Redesigning a minibinder against a Desulfomicrobium HPt domain-containing protein

The target, an HPt domain-containing protein from Desulfomicrobium: MILRDGISPKKEYDVENSLERRVLDHLCRVYGLGLEEVRELYAIGRDTVGGTLGSLEEAQAREDWAGMADAAHMLKGTLFNMGLQELGEAARNLEMAAKEARTAEARRLHAELGLQLKEFRVPAAGA

The starting design, an 87-residue minibinder: MPAFVLFLVVARYVIENLDEEDKKYYYLKLRDLLRKSHEKVKKEKDPEKRRKLFEEYVEELRELVVEAFGDPEIFEKLYREFKENYQ

Structure prediction before any mutation:
């Protein structure tokens, strides 16, 4: 069913069906903000998530499980406040695995969460 | 960055509790404060200095809320809510 969505302007199309759209909708509804205001807030939130994902990677590389739990905790709160409920729950699960020294599970959960949050990991432009 | 979540808590209160002229004025000041904090934190890798930058943001935000509402207890209440729900 390629004609349902088409294949051209994927940048505009991805924004319409991405985590970005979900966050923008959440911010507009819950906080009563205009679209221009929420786009700037989204950009800051995106940077915040991206930075926290970097902290998770560093903590895992050092086998610093307490640091991983701290980063996951911050990610959890950030994702909930951006309206990404299921991803916030995933960060909670990662936090708990790290705190409880379930290291194989923590590595797996981190990998899964990283894939789900891929859009936040790489700054598209301006990088 | 905890400043982003704290900003959202405070901005919601401002939007809900000030008249149209005042909320536009204070929302813009809140946004500028968040942007400034974000740019500083983005450039800083030392965890201790990042924590200090957040503490500076909290103090600047407290002063702005006191200016907007005239009641220092309002910010303390919002900051407690932030800590309970985010931390």
């Amino acid at each position: 069913m390629i004609l349902r969505d088409g294949i051209s302007p994927k940048k505009e199309y991805d924004v319409e069906n991405s985590l970005e759209r979900r966050v923008l909708d959440h911010l507009c509804r819950v906080y009563g903000l205009g679209l221009e205001e929420v786009r700037e807030l989204y950009a800051i939130g995106r940077d915040t998530v991206g930075g926290t994902l970097g902290s998770l990677e560093e903590a895992q590389a050092r086998e610093d499980w307490a640091g991983m739990a701290d980063a996951a905790h911050m990610l959890k709160g950030t994702l909930f406040n951006m309206g990404l409920q299921e991803l916030g729950e995933a960060a909670r699960n990662l936090e708990m695995a790290a705190k409880e020294a379930r290291t194989a599970e923590a590595r797996r959960l981190h990998a899964e969460l990283g894939l789900q949050l891929k859009e936040f990991r790489v700054p598209a432009a301006g990088a | 960055m905890p400043a982003f979540v704290l900003f959202l808590v405070v901005a919601r209160y401002v939007i809900e509790n000030l008249d149209e002229e005042d909320k536009k004025y204070y929302y813009l000041k809140l946004r500028d404060l968040l942007r400034k904090s974000h740019e500083k934190v983005k450039k800083e890798k030392d965890p201790e200095k990042r924590r200090k930058l957040f503490e500076e943001y909290v103090e600047e935000l407290r002063e702005l809320v006191v200016e907007a509402f005239g009641d220092p207890e309002i910010f303390e209440k919002l900051y407690r809510e932030f800590k309970e729900n985010y931390q």

The site was mostly helical. On the target, L41, I44, G45 and M82 formed a hydrophobic patch, with Y31, L33 and M74 offering more nonpolar surface. The site also held the acidic E37, E40 and D47 and the polar T48, H73, T78 and N81. The binder met it mainly with helices 1 and 2, along with both ends of its chain. All structures and changes in binding described here were computed, not measured.

1. The Y86L variant brought no predicted gain or loss. In binder helix 4, Y86 had rested against target G77 and made a backbone hydrogen bond to target H73. Leucine kept that bond and leaned on target M74 instead, while binder I15 lost contact with target L33. One packing contact may simply have replaced another, and the starting design stayed.

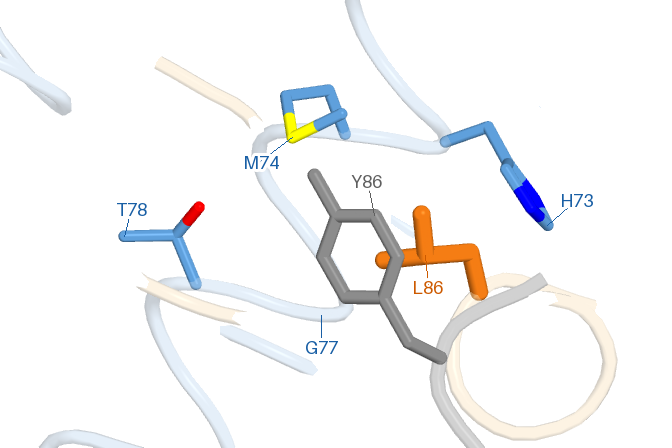
Y86L near target H73, M74, G77 and T78, with the old side chain in gray, the new one in orange and target residues in blue. Only one of the repeated predictions is pictured each time, with dashes for its possible hydrogen bonds; the text follows the consensus of the predictions, so the two can differ.

2. For the H38L variant, the predicted strength of binding shrank. H38, in binder helix 2, had touched target I44 and D47 and hydrogen-bonded to the latter. Leucine, with no polar group to offer a carboxylate, kept only I44. Binder Y27 also lost contact with target E37, and the candidate was dropped.

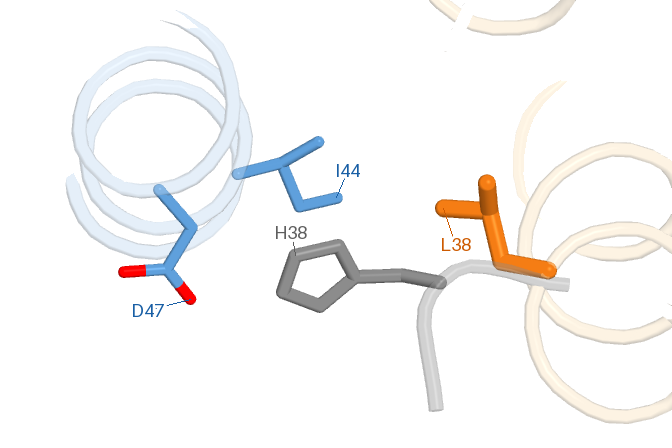
H38L beside target I44 and D47.

3. Under H38M, modelled affinity for the target went down. Methionine likewise held target I44 and let go of D47. New contacts elsewhere, binder A11 with target Y31 and a backbone hydrogen bond from binder Q87 to target K76, did not compensate. Both replacements suggested that the bond to D47 mattered, and histidine stayed.

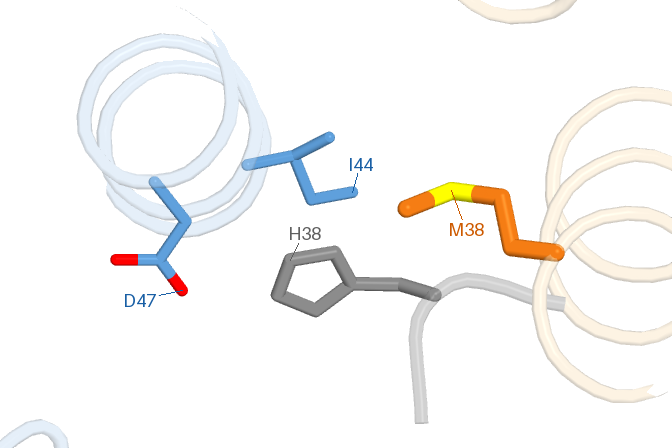
H38M beside target I44 and D47.

4. The predicted change in binding for F4M was a decrease. From binder helix 1, the F4 ring had reached target L41, I44, G45, T78 and M82, whereas methionine met only L41 and G45. Glycine leaves an opening on a helix surface, which a broad ring probably filled better than a slender chain. F4 was retained.

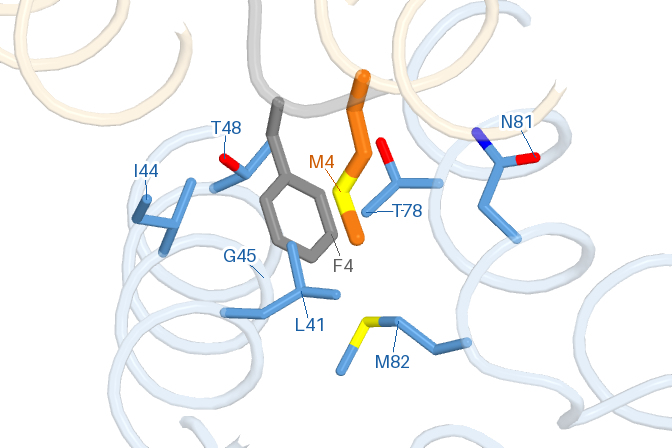
F4M among target L41, I44, G45, T78 and M82.

5. The V5A variant was predicted to bind the target worse and was dropped. V5, in binder helix 1, had sat against target N81, which alanine only grazed. Removing two methyl groups likely left the side chain too short to pack.

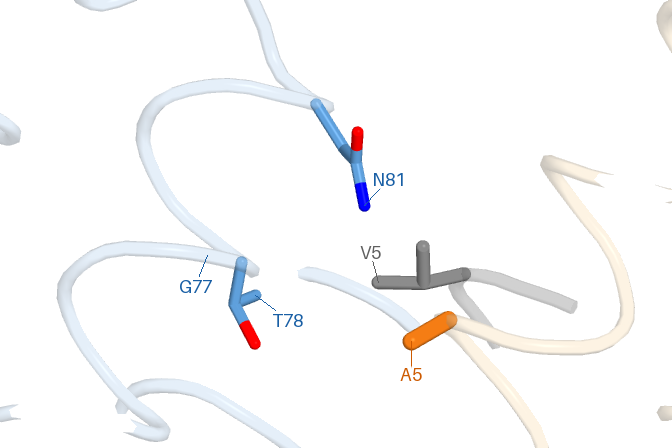
V5A facing target G77, T78 and N81.

6. For the L34Y variant, the expected strength of binding shrank sharply. L34, in binder helix 2, had lain against target I44. The candidate could not be placed reliably on the target, so its contacts were unknown. Tyrosine may have been too bulky or polar for this spot, and leucine stayed.

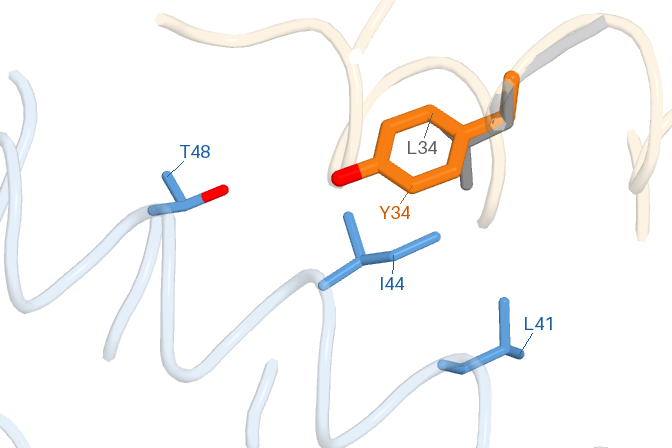
L34Y laid onto the earlier design's pose, near target L41, I44 and T48.

7. Under F4Y+L8I+L34P, predicted affinity went down steeply. Binder F4 and L34 had covered the hydrophobic patch, and L8, in helix 1, had touched target Y31, L41 and N81. No trustworthy complex emerged, and the candidate was discarded. Proline tends to disrupt helices, making L34P a suspect, but its effect could not be separated from the others.

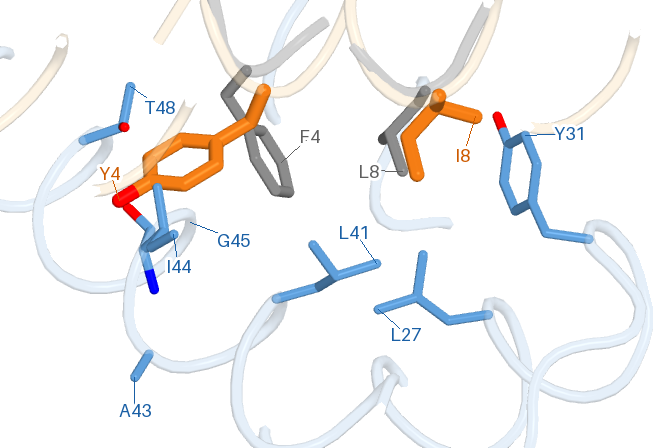
F4Y and L8I laid onto the earlier design's pose, near target Y31, L41, I44 and G45.

8. For M1F+R31E+R35L, the computed change in binding was a decrease. R31 and R35, in binder helix 2, had both formed salt bridges with target E40. Now a glutamate put like charge beside E40, and the leucine only brushed target E40 and I44. Binder residue 1 shifted from target T48 to I44, and packing against target L33, E37 and D47 was lost elsewhere. The altered charges were a plausible but unisolated cause, and none of the substitutions was kept.

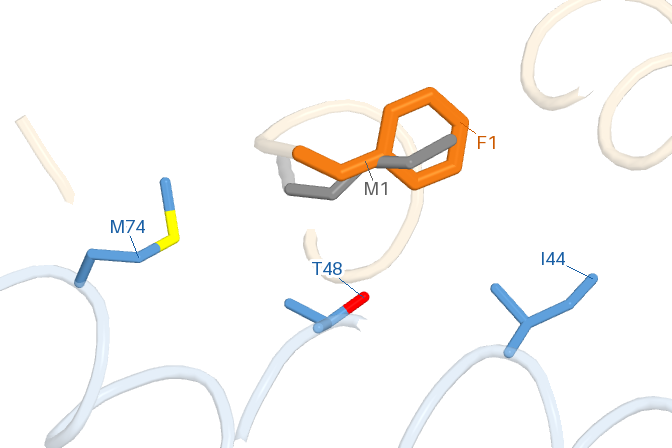
M1F near target I44, T48 and M74.

9. The M1S variant was predicted to bind the target better and became the best design so far. At the binder's N-terminus, methionine had rested on target T48, while serine only skimmed T48 and M74. The contacts did not explain the gain, though a small polar residue may suit a loose chain end.

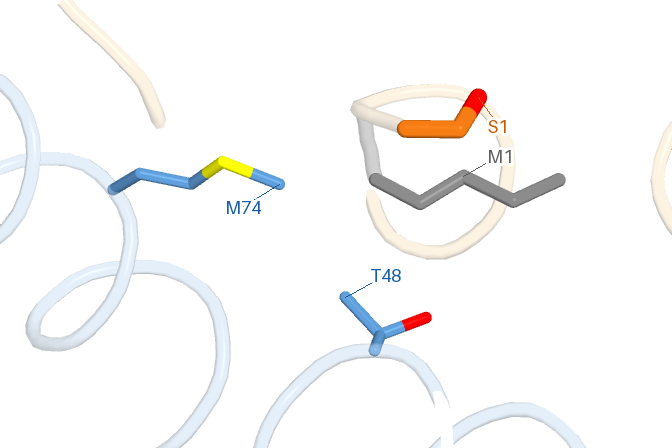
M1S near target T48 and M74.

10. For the F4Q+L8F+R31F variant, the predicted strength of binding fell far below that of the M1S design. There, binder F4 had covered the hydrophobic patch, L8 had met target Y31 and N81 with a backbone hydrogen bond to Y31, and binder R31 had hardly reached target E40. The candidate had no dependable pose and was dropped. Polar glutamine on the patch or crowding at position 8 could have contributed.

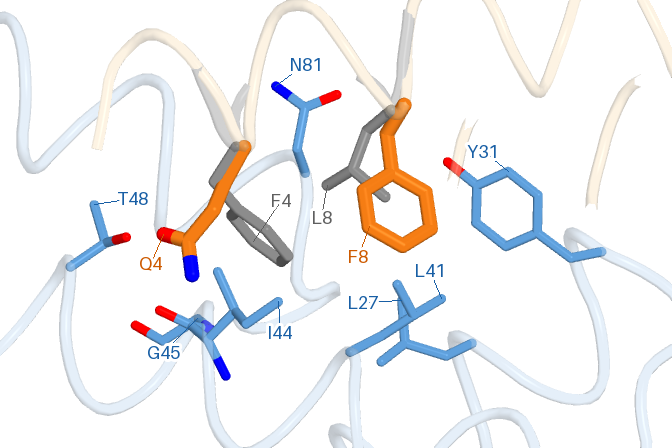
L8F and F4Q laid onto the earlier design's pose, near target Y31, L41, I44, G45 and N81.

11. Under K24R, modelled affinity held steady. Neither side chain made a lasting target contact from this position in binder helix 2, and both carry a positive charge, so little was likely to change. Lysine stayed.

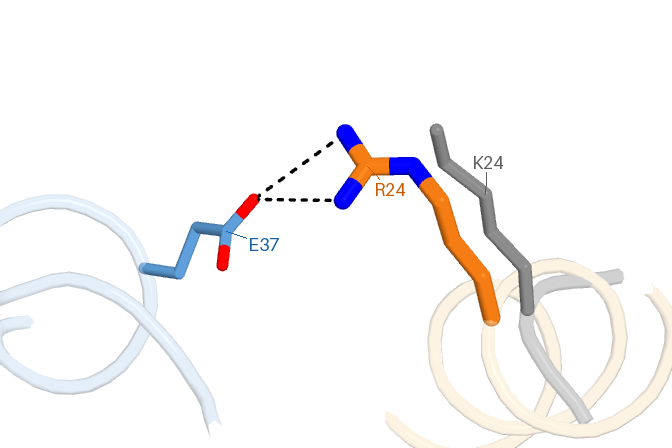
K24R with target E37.

12. The predicted change for V5A, this time on the M1S design, was a large decrease in binding. Here valine had packed against target T78, and alanine again barely reached N81. A new contact between binder Y27 and target L41 did not rescue it. In both backgrounds, valine's extra bulk appeared useful, and it was retained.

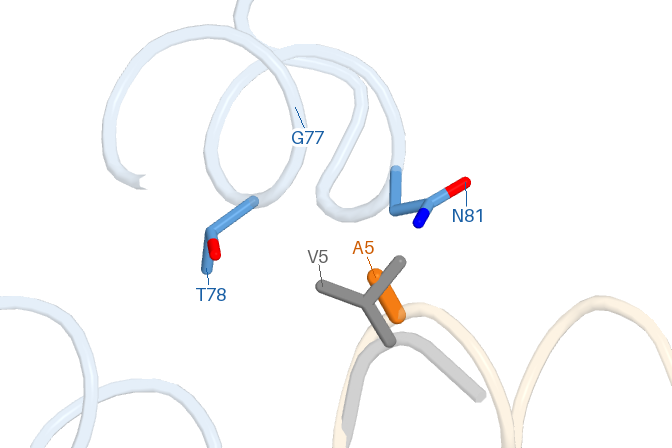
V5A near target G77, T78 and N81.

13. The P2N variant was a keeper, predicted to bind the target better. In the binder's N-terminal loop, proline had only glanced off target M74. Asparagine settled against M74 and hydrogen-bonded to target T78, while binder V5 regained target N81. An amide can pair with a threonine hydroxyl as proline's ring cannot, which probably helped. P2N joined M1S.

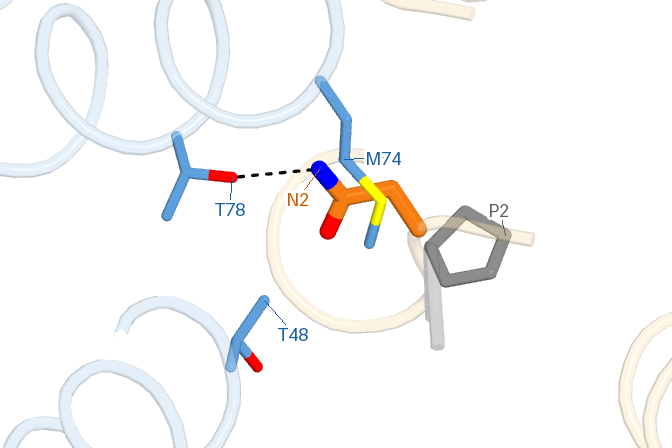
P2N near target T48, M74 and T78.

14. For the R12N variant, the computed strength of binding shrank. R12, in binder helix 1, had lain against target Y31, whereas asparagine scarcely touched V30 and Y31. Arginine's long chain and flat, charged tip suit an aromatic ring, and asparagine probably lacked the reach. The candidate was dropped.

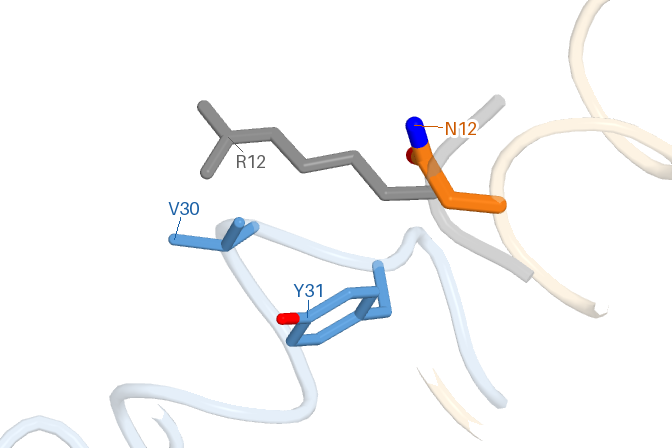
R12N beside target V30 and Y31.

15. Under A11L+I15M+Y25K, predicted affinity went up. In binder helix 1, A11 had made no stable contact, but leucine reached target Y31. Binder I15 had packed against that ring, while methionine only grazed it and target L33. Position 25, in helix 2, had no consistent contact either way. The new leucine packing was a plausible contributor, but no substitution was tested alone. All three entered the best design so far.

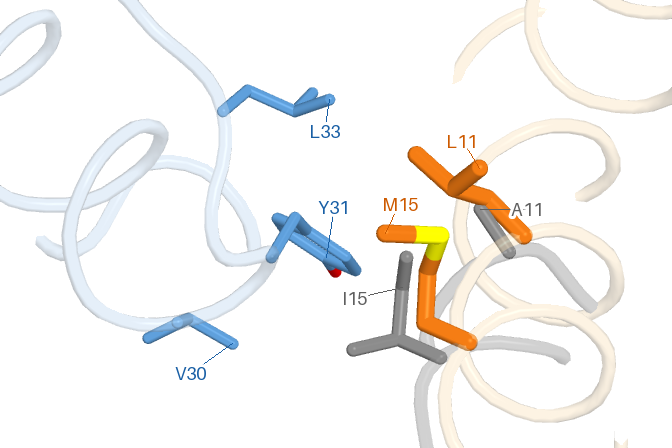
I15M and A11L near target V30, Y31 and L33.

16. For Y57M, essentially no change in binding was predicted. This position in binder helix 3 lay away from the target with either side chain, which likely explained the indifference. The substitution was not carried forward.

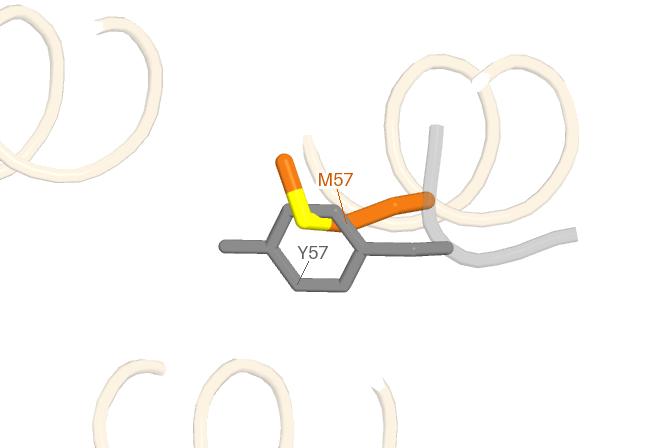
Y57M, with no target residue close enough to be drawn.

17. The Y27F variant was predicted to bind the target better and was kept. In binder helix 2, tyrosine had rested on target L33 and E37 and hydrogen-bonded to the E37 backbone. Phenylalanine kept the packing without that bond, so the contacts alone did not explain the gain. Perhaps stripping water from the hydroxyl had cost more than the bond returned.

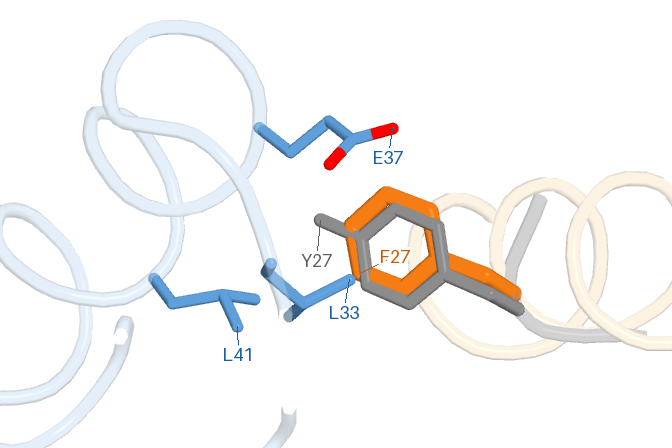
Y27F near target L33, E37 and L41.

The best design overall carried M1S+P2N+A11L+I15M+Y25K+Y27F. It was predicted to bind far better than the start, with a confidently modelled interface.

Its sequence: SNAFVLFLVVLRYVMENLDEEDKKKYFLKLRDLLRKSHEKVKKEKDPEKRRKLFEEYVEELRELVVEAFGDPEIFEKLYREFKENYQ

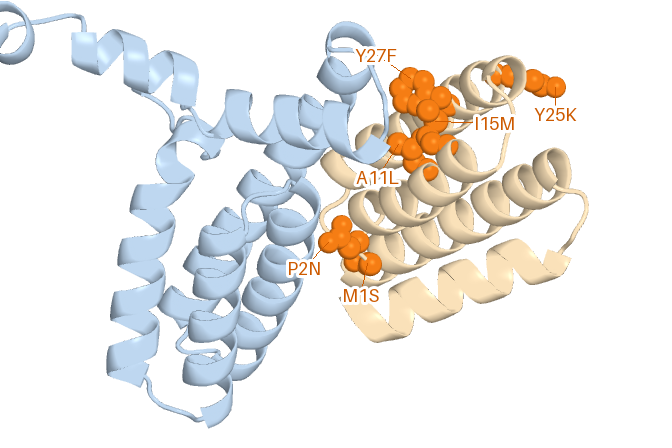
The whole final complex, with the target in pale blue, the binder in pale orange and side chains that differ from the start as orange spheres.

Against this target, the predictions favored a hydrophobic center: an aromatic binder F4 over target L41, I44, G45 and M82, supported by F7 on target L41 and L34 on target I44. They favored valine over alanine at binder position 5, against target T78 and N81. Target Y31 was best served by side chains with enough reach, the binder's L8, L11 and R12, and binder position 27 did better with phenylalanine than tyrosine against target L33 and E37.

Around that center, the favored design offered polar partners: binder N2 for target T78, H38 for target D47, a positive R35 for target E40, and a backbone hydrogen bond from Q87 to target H73. Serine was preferred to methionine at the binder's first position. The predictions argued against shortening binder V5 or R12, removing the ring of F4, making H38 nonpolar or placing tyrosine at 34. More tentatively, since these came only in combinations, they disfavored proline within helix 2 and negative charge facing target E40.